# Shaping a minibinder against an amino-acid N-acetyltransferase

The target is an amino-acid N-acetyltransferase from Mucilaginibacter, or possibly one domain of it.

Target sequence: MKIENAANYRDEVIGLLATENLPVADLPLNLNNFLVALQNNEVIGVAGLEVYGTGALLRSLAVHAAHRGQGIADQLLQNISALGSLKGINELYLLTETAPAYFEKKGFVNITRAEVPAGVQQSSEFSHVCPQSAIVMKKII

Starting binder: SIEEEEEAFDELADEAMALILRLQEPGLSEEEEESLRRQIAEMMRQLERMRRRLQRMRRERRRRQ

Modelled complex:
């Protein structure tokens, strides 16, 4: 298993996200700020950033069901955080309905939507794609 | 221009990330690993210099109003 930039894997990323019932219509035109996990030339995981100044939205974190429990999500999260840091990002933000305990263990803390920077709130995920009941979390990186 | 410097910054960040990812692959000798770490460190210093330059250029653009 290795992790690479997602720019050349758009169709495979869409396929994985659709299989996992995650949004695909609002993916950015290029995936330069996304990473994929590859095994045997198959995309088995993805994570991405939408950059808004010094804050970024972490989105589209997914691992193929057959490959879960092997630390792939952890590796994707570590490497997407490293990419963010290289690009001058100080804070990661995310929305989750189902996995707040996972992200808590990774150093994210629950915050209110009002605490999210205006730029991040303008994202499709914050404005209309994710339900208002989704938990907002933040990590300083 | 600011736009040219931003593009160069993003390209360098992507290159540094590629080396960080390569460092995680098996089969590197100790010498290869050390060389990659040195390259990454230099690239990160260059990114910091470019970030500071961009901040100055953005302040100067705002001042001209």
């Amino acid at each position: 298993m290795k992790i690479e930039n997602a720019a050349n894997y758009r169709d495979e990323v869409i396929g994985l996200l659709a299989t996992e019932n995650l949004p695909v219509a609002d993916l950015p035109l290029n995936l330069n700020n996304f990473l994929v996990a590859l095994q045997n030339n198959e995309v088995i995981g993805v994570a991405g950033l939408e950059v808004y100044g010094t804050g970024a939205l972490l989105r589209s974190l997914a691992v193929h069901a057959a490959h879960r429990g092997q630390g792939i999500a952890d590796q994707l999260l570590q490497n997407i955080s490293a990419l963010g840091s290289l690009k001058g990002i100080n804070e990661l933000y995310l929305l989750t309905e189902t996995a707040p305990a996972y992200f808590e263990k990774k150093g994210f803390v629950n915050i209110t939507r009002a605490e999210v920077p205006a730029g991040v709130q303008q994202s499709s995920e914050f404005s209309h794609v994710c339900p208002q009941s989704a938990i907002v979390m933040k990590k300083i990186i | 221009s600011i736009e040219e410097e931003e593009e160069a910054f993003d390209e360098l960040a992507d290159e540094a990330m590629a080396l960080i990812l390569r460092l995680q692959e098996p089969g590197l000798s100790e010498e290869e690993e050390e060389s990659l770490r040195r390259q990454i460190a230099e690239m990160m210093r260059q990114l910091e210099r470019m970030r500071r330059r961009l901040q100055r250029m953005r302040r100067e653009r705002r001042r001209r109003q």

All structures and changes in affinity described here are computed predictions, and none has been checked by experiment.

## The contacts around the target's Leu86 and Lys87

The first design combines D14L and R51K, and predicted affinity falls sharply relative to the starting binder, which remains the incumbent, or best design so far. Asp14, on the binder's first helix, forms a salt bridge with the target's Lys87. Arg51, on the second helix, only brushes the target's Ser85, Leu86 and Gly88. After the replacements, the binder cannot be placed reliably on the target. Leucine has no charge to offer Lys87, which makes D14L the likelier cause, although the two changes are not separated.

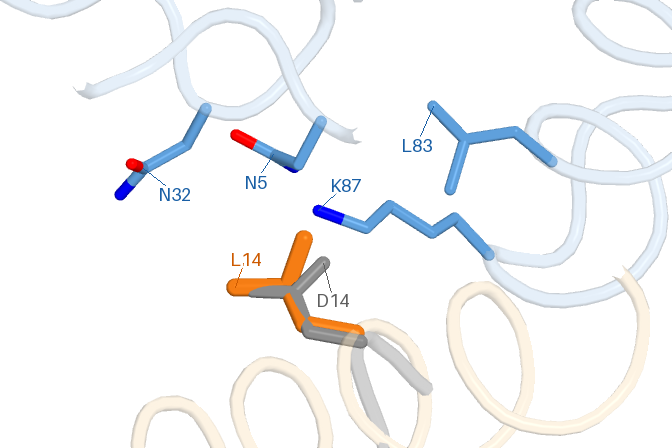
D14L, overlaid on the incumbent's pose near the target's Asn5, Asn32, Leu83 and Lys87, with the old side chain in gray, the new one in orange and target residues in blue. The close-ups each come from a single predicted structure, whose polar contacts are dashed; the text counts only contacts that most of the models share.

With F9Q, Q24T and R51D, predicted affinity again drops steeply, and no dependable binding mode emerges. In the incumbent, the binder's Phe9 rests against the target's Lys87, and its Gln24 hydrogen-bonds to the target's Asn79. Glutamine removes the ring at position 9, threonine shortens the reach of position 24, and aspartate reverses the charge at position 51, beside the end of the target helix. Any of these could contribute.

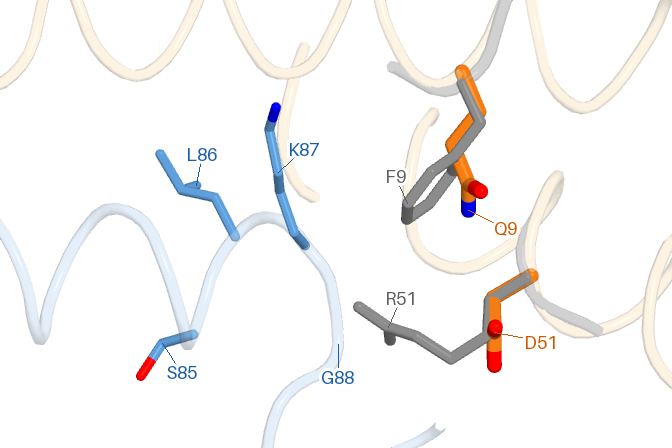
R51D and F9Q, overlaid on the incumbent's pose, with the target's Ser85, Leu86, Lys87 and Gly88.

Pairing M17R with R51T brings a large fall in predicted affinity. The binder's Met17 lies against Asn79, Ala82, Leu83 and Leu86, a largely nonpolar stretch of the target helix, whereas Arg51 makes only glancing contact. The new design has no trustworthy placement. Burying a charge on such a surface is usually costly, so suspicion rests mainly on Arg17.

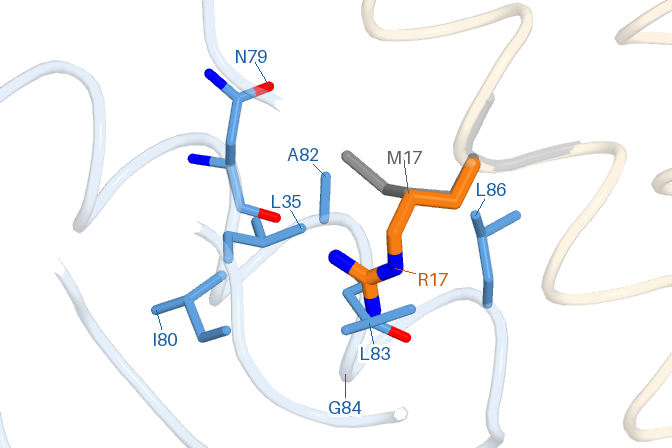
M17R, overlaid on the incumbent's pose, with target residues including Asn79, Ala82, Leu83 and Leu86.

## The second helix and the two faces of the first

The single replacement A41S lowers predicted affinity. Position 41, on the binder's second helix, makes no lasting contact with the target as either alanine or serine, so the contacts do not explain the loss. Serine favors a helix less than alanine does, and an effect on the binder's own fold is possible.

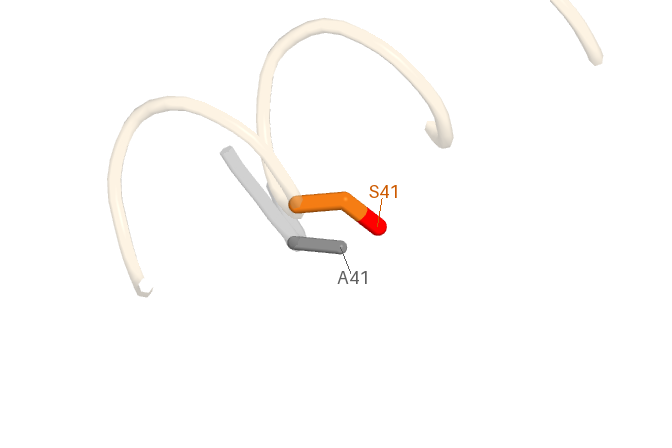
A41S, with no target residue close enough to be drawn.

Next come A16Y, L21Y and Q24S, and predicted affinity falls a long way. In the incumbent, the binder's Ala16 sits against the target's Leu86, while Leu21 spans Ile3 and Glu4 on a target strand and Asn79 on the target helix. The new design yields no reliable complex. The tyrosines may crowd spaces that suit smaller side chains, and serine may be too short to keep the hydrogen bond that Gln24 makes to Asn79.

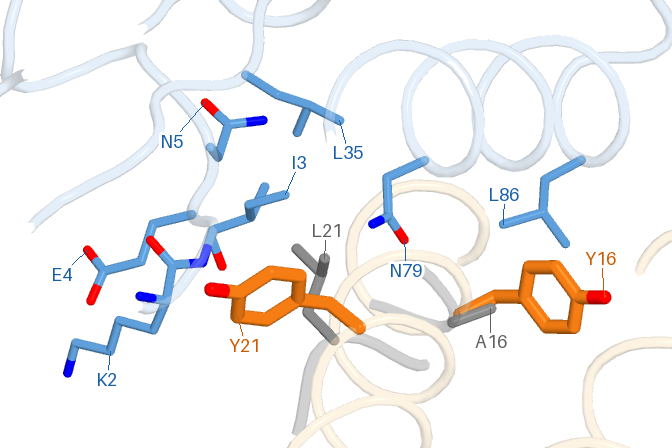
L21Y and A16Y, overlaid on the incumbent's pose, with target residues including Ile3, Glu4, Asn79 and Leu86.

E11R and M43K together raise predicted affinity, and this design becomes the incumbent. Neither position, one on each binder helix, touches the target consistently before or after, so the gain has no direct explanation in the contacts. Both replacements make the binder more positive, which might alter its internal charge pairing or its long-range attraction to the target. Their separate effects are unknown.

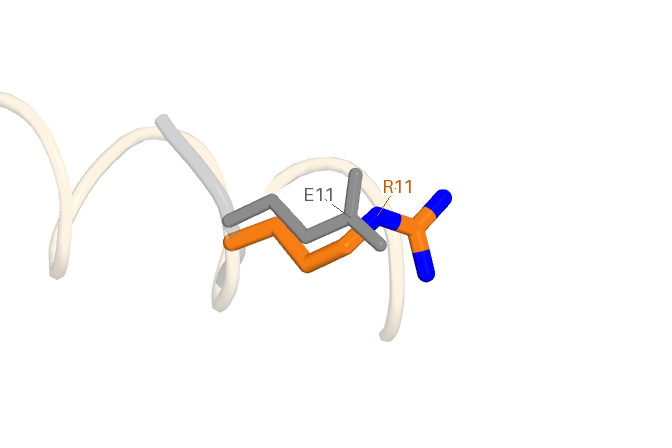
E11R, with no target residue close enough to be drawn.

## The interface from the target's Asn79 to Lys87

On the new incumbent, Q24H alone sends predicted affinity sharply down. The hydrogen bond from the binder's Gln24 to the target's Asn79 gives way to a complex with no well-defined arrangement. Histidine can also form hydrogen bonds, but its rigid ring presents donor and acceptor atoms at different distances and angles. The site appears to need the geometry of glutamine's flexible amide, and this replacement shows that a change at position 24 is enough to undo the predicted complex.

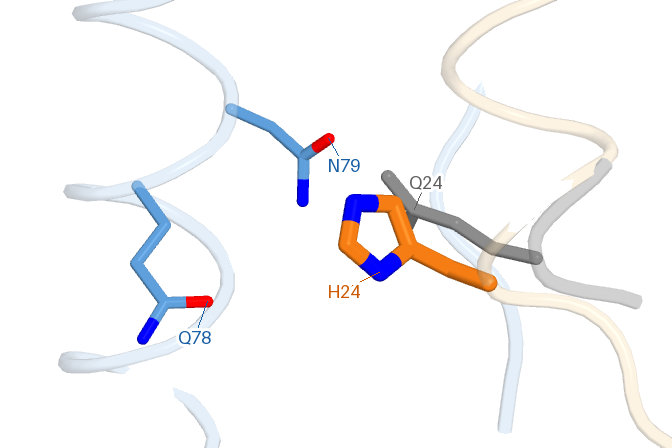
Q24H, with the target's Gln78 and Asn79.

Predicted affinity also falls heavily with D14E and L21I, conservative as both are. The binder's Glu14 merely grazes the target's Asn32, and the salt bridge to Lys87 is gone. Ile21 keeps the contact with the target's Ile3 but loses those with Glu4 and Asn79. The binder's Ala13 also comes away from Leu86 and Lys87. Isoleucine branches closer to the backbone than leucine, and the altered shape could disturb how the whole helix sits, though this design cannot assign the loss to one replacement.

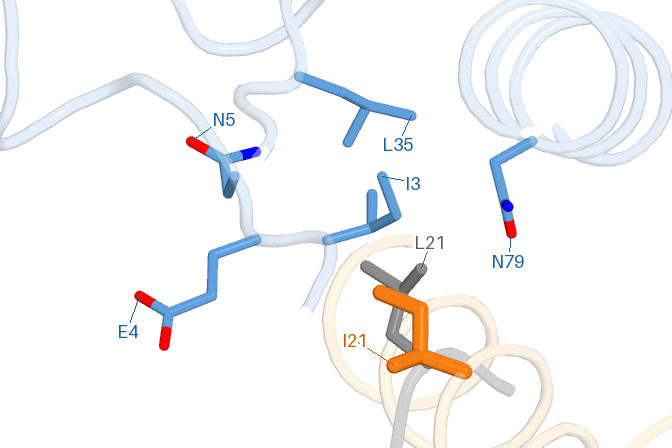
L21I, with the target's Ile3, Glu4, Asn5, Leu35 and Asn79.

The combination of D10Q, L21A and Q24N produces another steep fall in predicted affinity, leaving the binder without a credible placement. Its Asp10 has only a faint contact with the target's Lys87, and glutamine removes the charge there. Alanine gives up most of the side chain that bridges the target's strand and helix at position 21. Asparagine retains the amide at position 24 but is one carbon shorter, perhaps too short to reach Asn79.

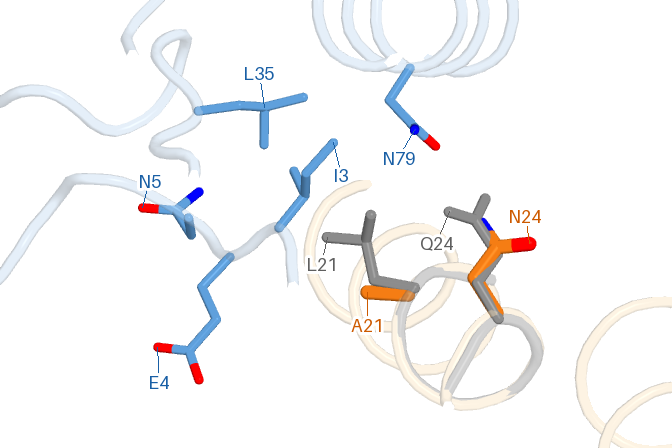
L21A and Q24N, overlaid on the incumbent's pose, with the target's Ile3, Glu4, Asn5, Leu35 and Asn79.

With F9H alone, predicted affinity rises, and the design takes over as incumbent. The binder's His9 lies against the target's Lys87 just as Phe9 does. The gain belongs to this replacement, but no new contact accounts for it. One reading is that a smaller, more polar ring still covers the lysine's carbon chain while better suiting its charged, solvent-exposed surroundings.

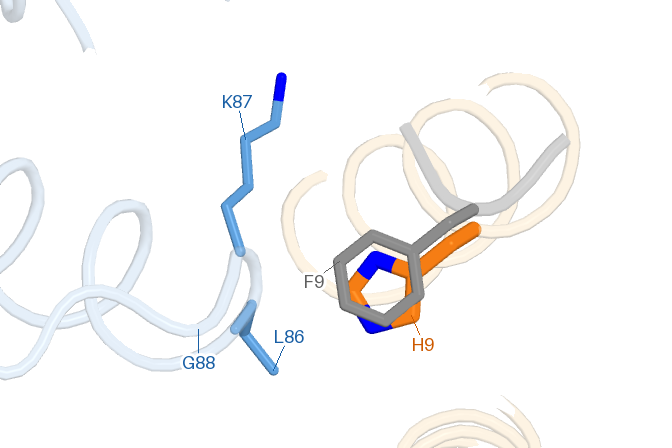
F9H, with the target's Leu86, Lys87 and Gly88.

A design carrying A13S and Q24S loses much of its predicted affinity and finds no reliable position on the target. The binder's Ala13 fits against Leu86 and Lys87, where a hydroxyl may be less welcome than a plain methyl group. However, position 24 is already known to be sensitive, and losing the glutamine could explain the result without any contribution from A13S.

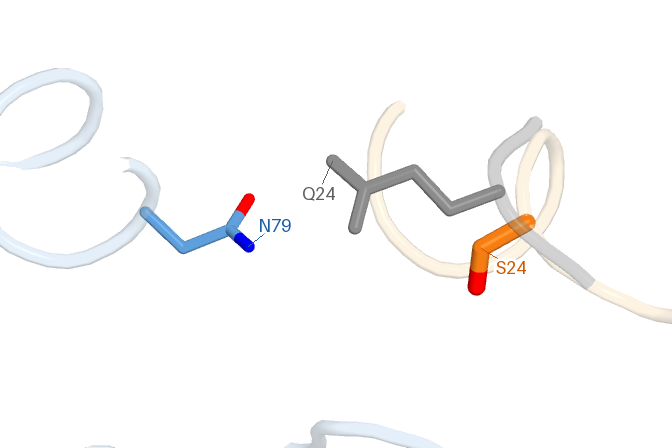
Q24S, overlaid on the incumbent's pose, with the target's Asn79.

Predicted affinity falls just as clearly, and by a large margin, with D10A and A16L. Again the complex is unresolved. Alanine removes the binder's acid near the target's Lys87, and leucine adds bulk where Ala16 already meets Leu86. Together with the earlier design containing Tyr16, this suggests little spare room at position 16, although neither design tests that position alone.

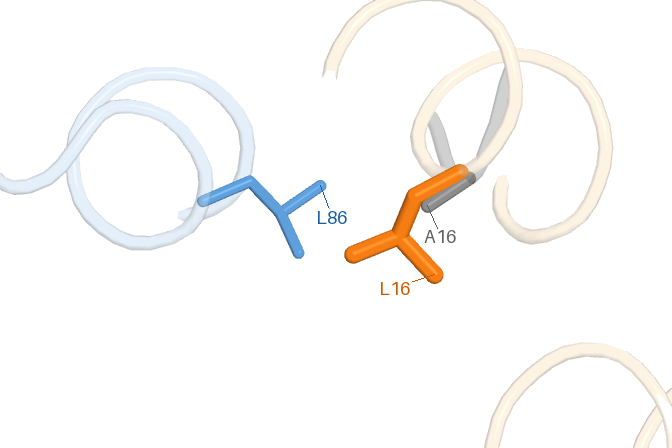
A16L, overlaid on the incumbent's pose, with the target's Leu86.

## Where both binder helices meet the target

L19N, M44K and Q55R together lift predicted affinity, and all three are carried forward in a new incumbent. Binder positions 19 and 55 have no persistent target contact before or after. Met44, on the second helix, only skims the target's Leu86 in the previous incumbent, whereas Lys44 settles against it, and the binder's Leu47 now does so too. Lysine can lay its carbon chain on a nonpolar residue while keeping its charge in water. Fuller coverage of Leu86 is a plausible source of the gain, but no single replacement can take the credit.

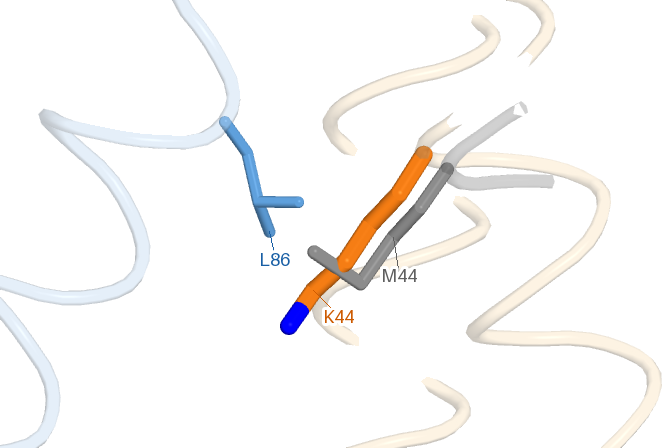
M44K, with the target's Leu86.

For D14L, I20V and L21K, the result is a large fall in predicted affinity. In the incumbent, the binder's Asp14 makes both a hydrogen bond to the target's Asn32 and the salt bridge to Lys87. Leu14 trades these for contact with Asn5. Val20, like Ile20, only grazes the target helix. Lys21 keeps Ile3 and forms a salt bridge with Glu4 but loses Asn79.

Elsewhere, the binder's Lys44 gains a hydrogen bond to Ser85, Arg51 moves from Gly88 to Lys87, and Ala13 leaves Leu86. The new polar contacts apparently do not make up for those surrendered.

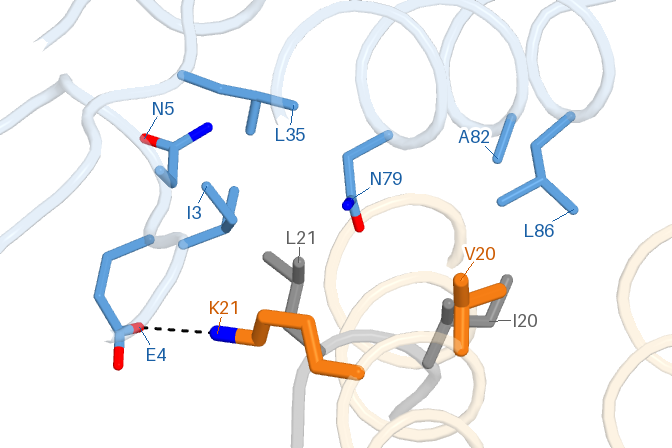
L21K and I20V, with target residues including Ile3, Glu4, Asn79, Ala82 and Leu86.

M17L, L21V and L47F keep every changed position hydrophobic, yet predicted affinity falls steeply. The binder shifts on the target. Leu17 meets the strand residues Glu4 and Leu35 instead of the helical patch that Met17 covers, and the binder's Ile20 moves onto Ala82, Leu83 and Leu86. Val21 has only slight contact with Ile3 and Asn79, while Phe47 reaches Lys87 as well as Leu86.

The shift costs the binder its salt bridge from Asp10 to Lys87, the hydrogen bond from Asp14 to Asn32, and the contact of Ala13 with Leu86. Side-chain shape seems to matter here as well as hydrophobicity.

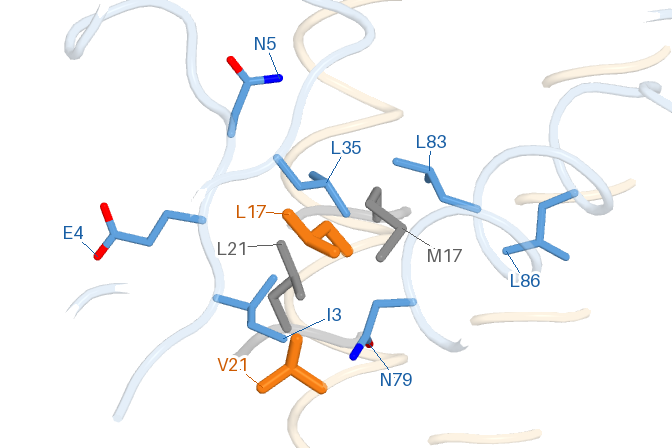
M17L and L21V, with target residues including Ile3, Glu4, Leu35, Asn79, Leu83 and Leu86.

## Binder positions 14 to 25

D14E on its own leaves predicted affinity essentially unchanged, and the incumbent stays. The binder's Glu14 preserves the salt bridge with the target's Lys87 and lies against both that residue and Asn32. The hydrogen bond to Asn32 is lost, as is the salt bridge from the binder's Asp10 to Lys87. Either acid therefore seems workable at position 14. This points toward L21I in the earlier loss with D14E and L21I, although the incumbent has changed since then.

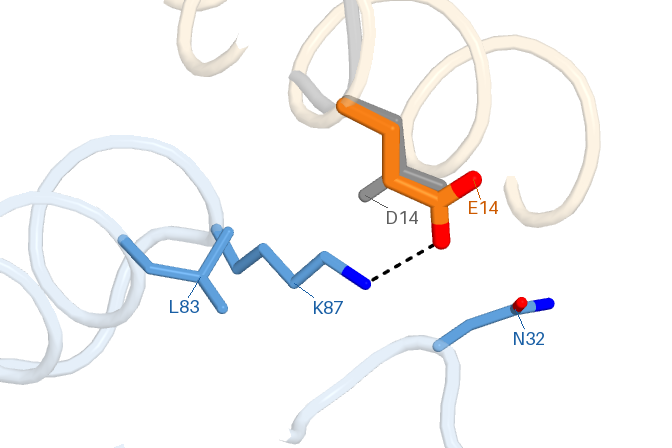
D14E, with the target's Asn32, Leu83 and Lys87.

When D14E is joined by I20S and E25H, predicted affinity falls. Glu14 behaves as it does alone, and the salt bridge from Asp10 is again missing. The binder's Ser20 gives up the light contacts of Ile20 with the target's Asn79 and Leu86. In the binder's loop, His25 rests against the target's Lys2, which Glu25 only brushes. Since D14E alone is neutral, the loss probably comes from removing nonpolar bulk at position 20, removing an acid near Lys2, or both.

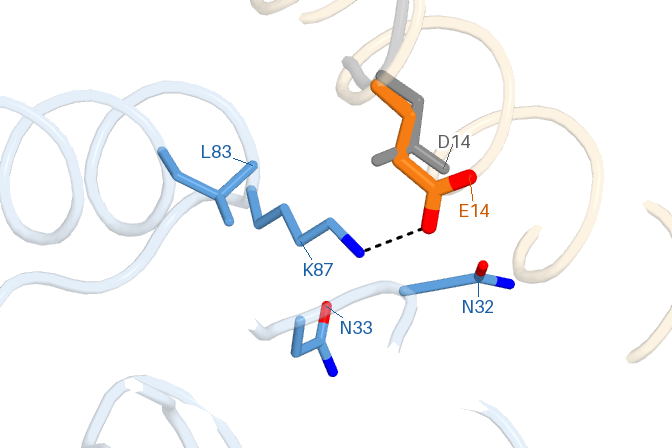
D14E, with the target's Asn32, Asn33, Leu83 and Lys87.

The replacement M17K causes a large drop in predicted affinity. The binder's Met17 covers the target's Asn79, Ala82, Leu83 and Leu86, but with lysine there is no dependable complex. The side chains are similar in length and both are unbranched, so the charge is the likely problem, consistent with the design containing Arg17. Lysine can evidently border Leu86 from position 44, whereas position 17 probably leaves its charge too little access to water.

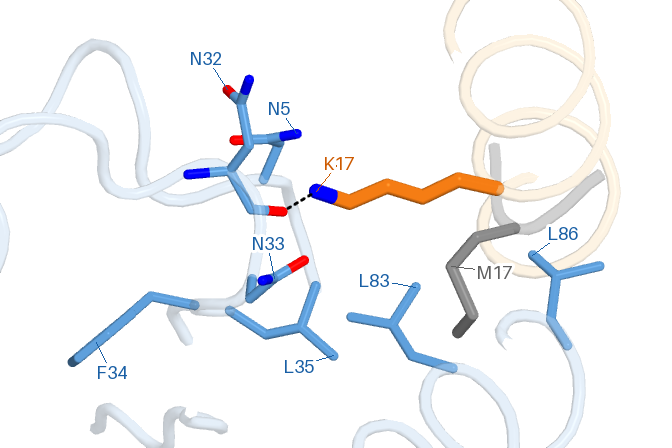
M17K, with target residues including Asn5, Asn32, Leu35, Leu83 and Leu86.

## The resulting interface

The best design overall carries F9H, E11R, L19N, M43K, M44K and Q55R. Its predicted affinity is far above that of the starting binder, and its interface is modelled with confidence.

Final binder: SIEEEEEAHDRLADEAMANILRLQEPGLSEEEEESLRRQIAEKKRQLERMRRRLRRMRRERRRRQ

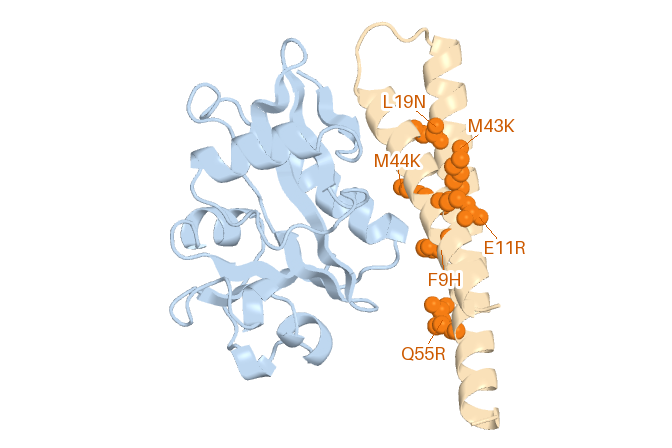
The whole final complex, with the target in pale blue, the binder in pale orange and side chains that differ from the start as orange spheres.

The predictions favor a binder whose first helix keeps a close fit to the target helix from Asn79 to Lys87. Flexible, uncharged Met17 covers the nonpolar patch, Leu21 bridges Asn79 and the strand bearing Ile3 and Glu4, and Gln24 hydrogen-bonds to Asn79. Small alanines at positions 13 and 16 appear to suit the approach to Leu86. Around the target's Lys87, the favored arrangement is histidine at position 9, Asp10, and an acid at position 14, where aspartate also hydrogen-bonds to Asn32. From the second helix, Lys44 and Leu47 cover Leu86, while Arg51 hydrogen-bonds to that residue's backbone and lies against Gly88.

The predictions argue most directly against a positive charge at position 17, histidine at position 24 and serine at position 41. With less certainty, because these changes come in combinations, they also disfavor shorter side chains at position 24, any departure from leucine at position 21, added bulk at position 16 and loss of the acid at position 14. What they favor is leaving the central contacts intact and making polar or positively charged replacements at the rim of the interface and beyond it.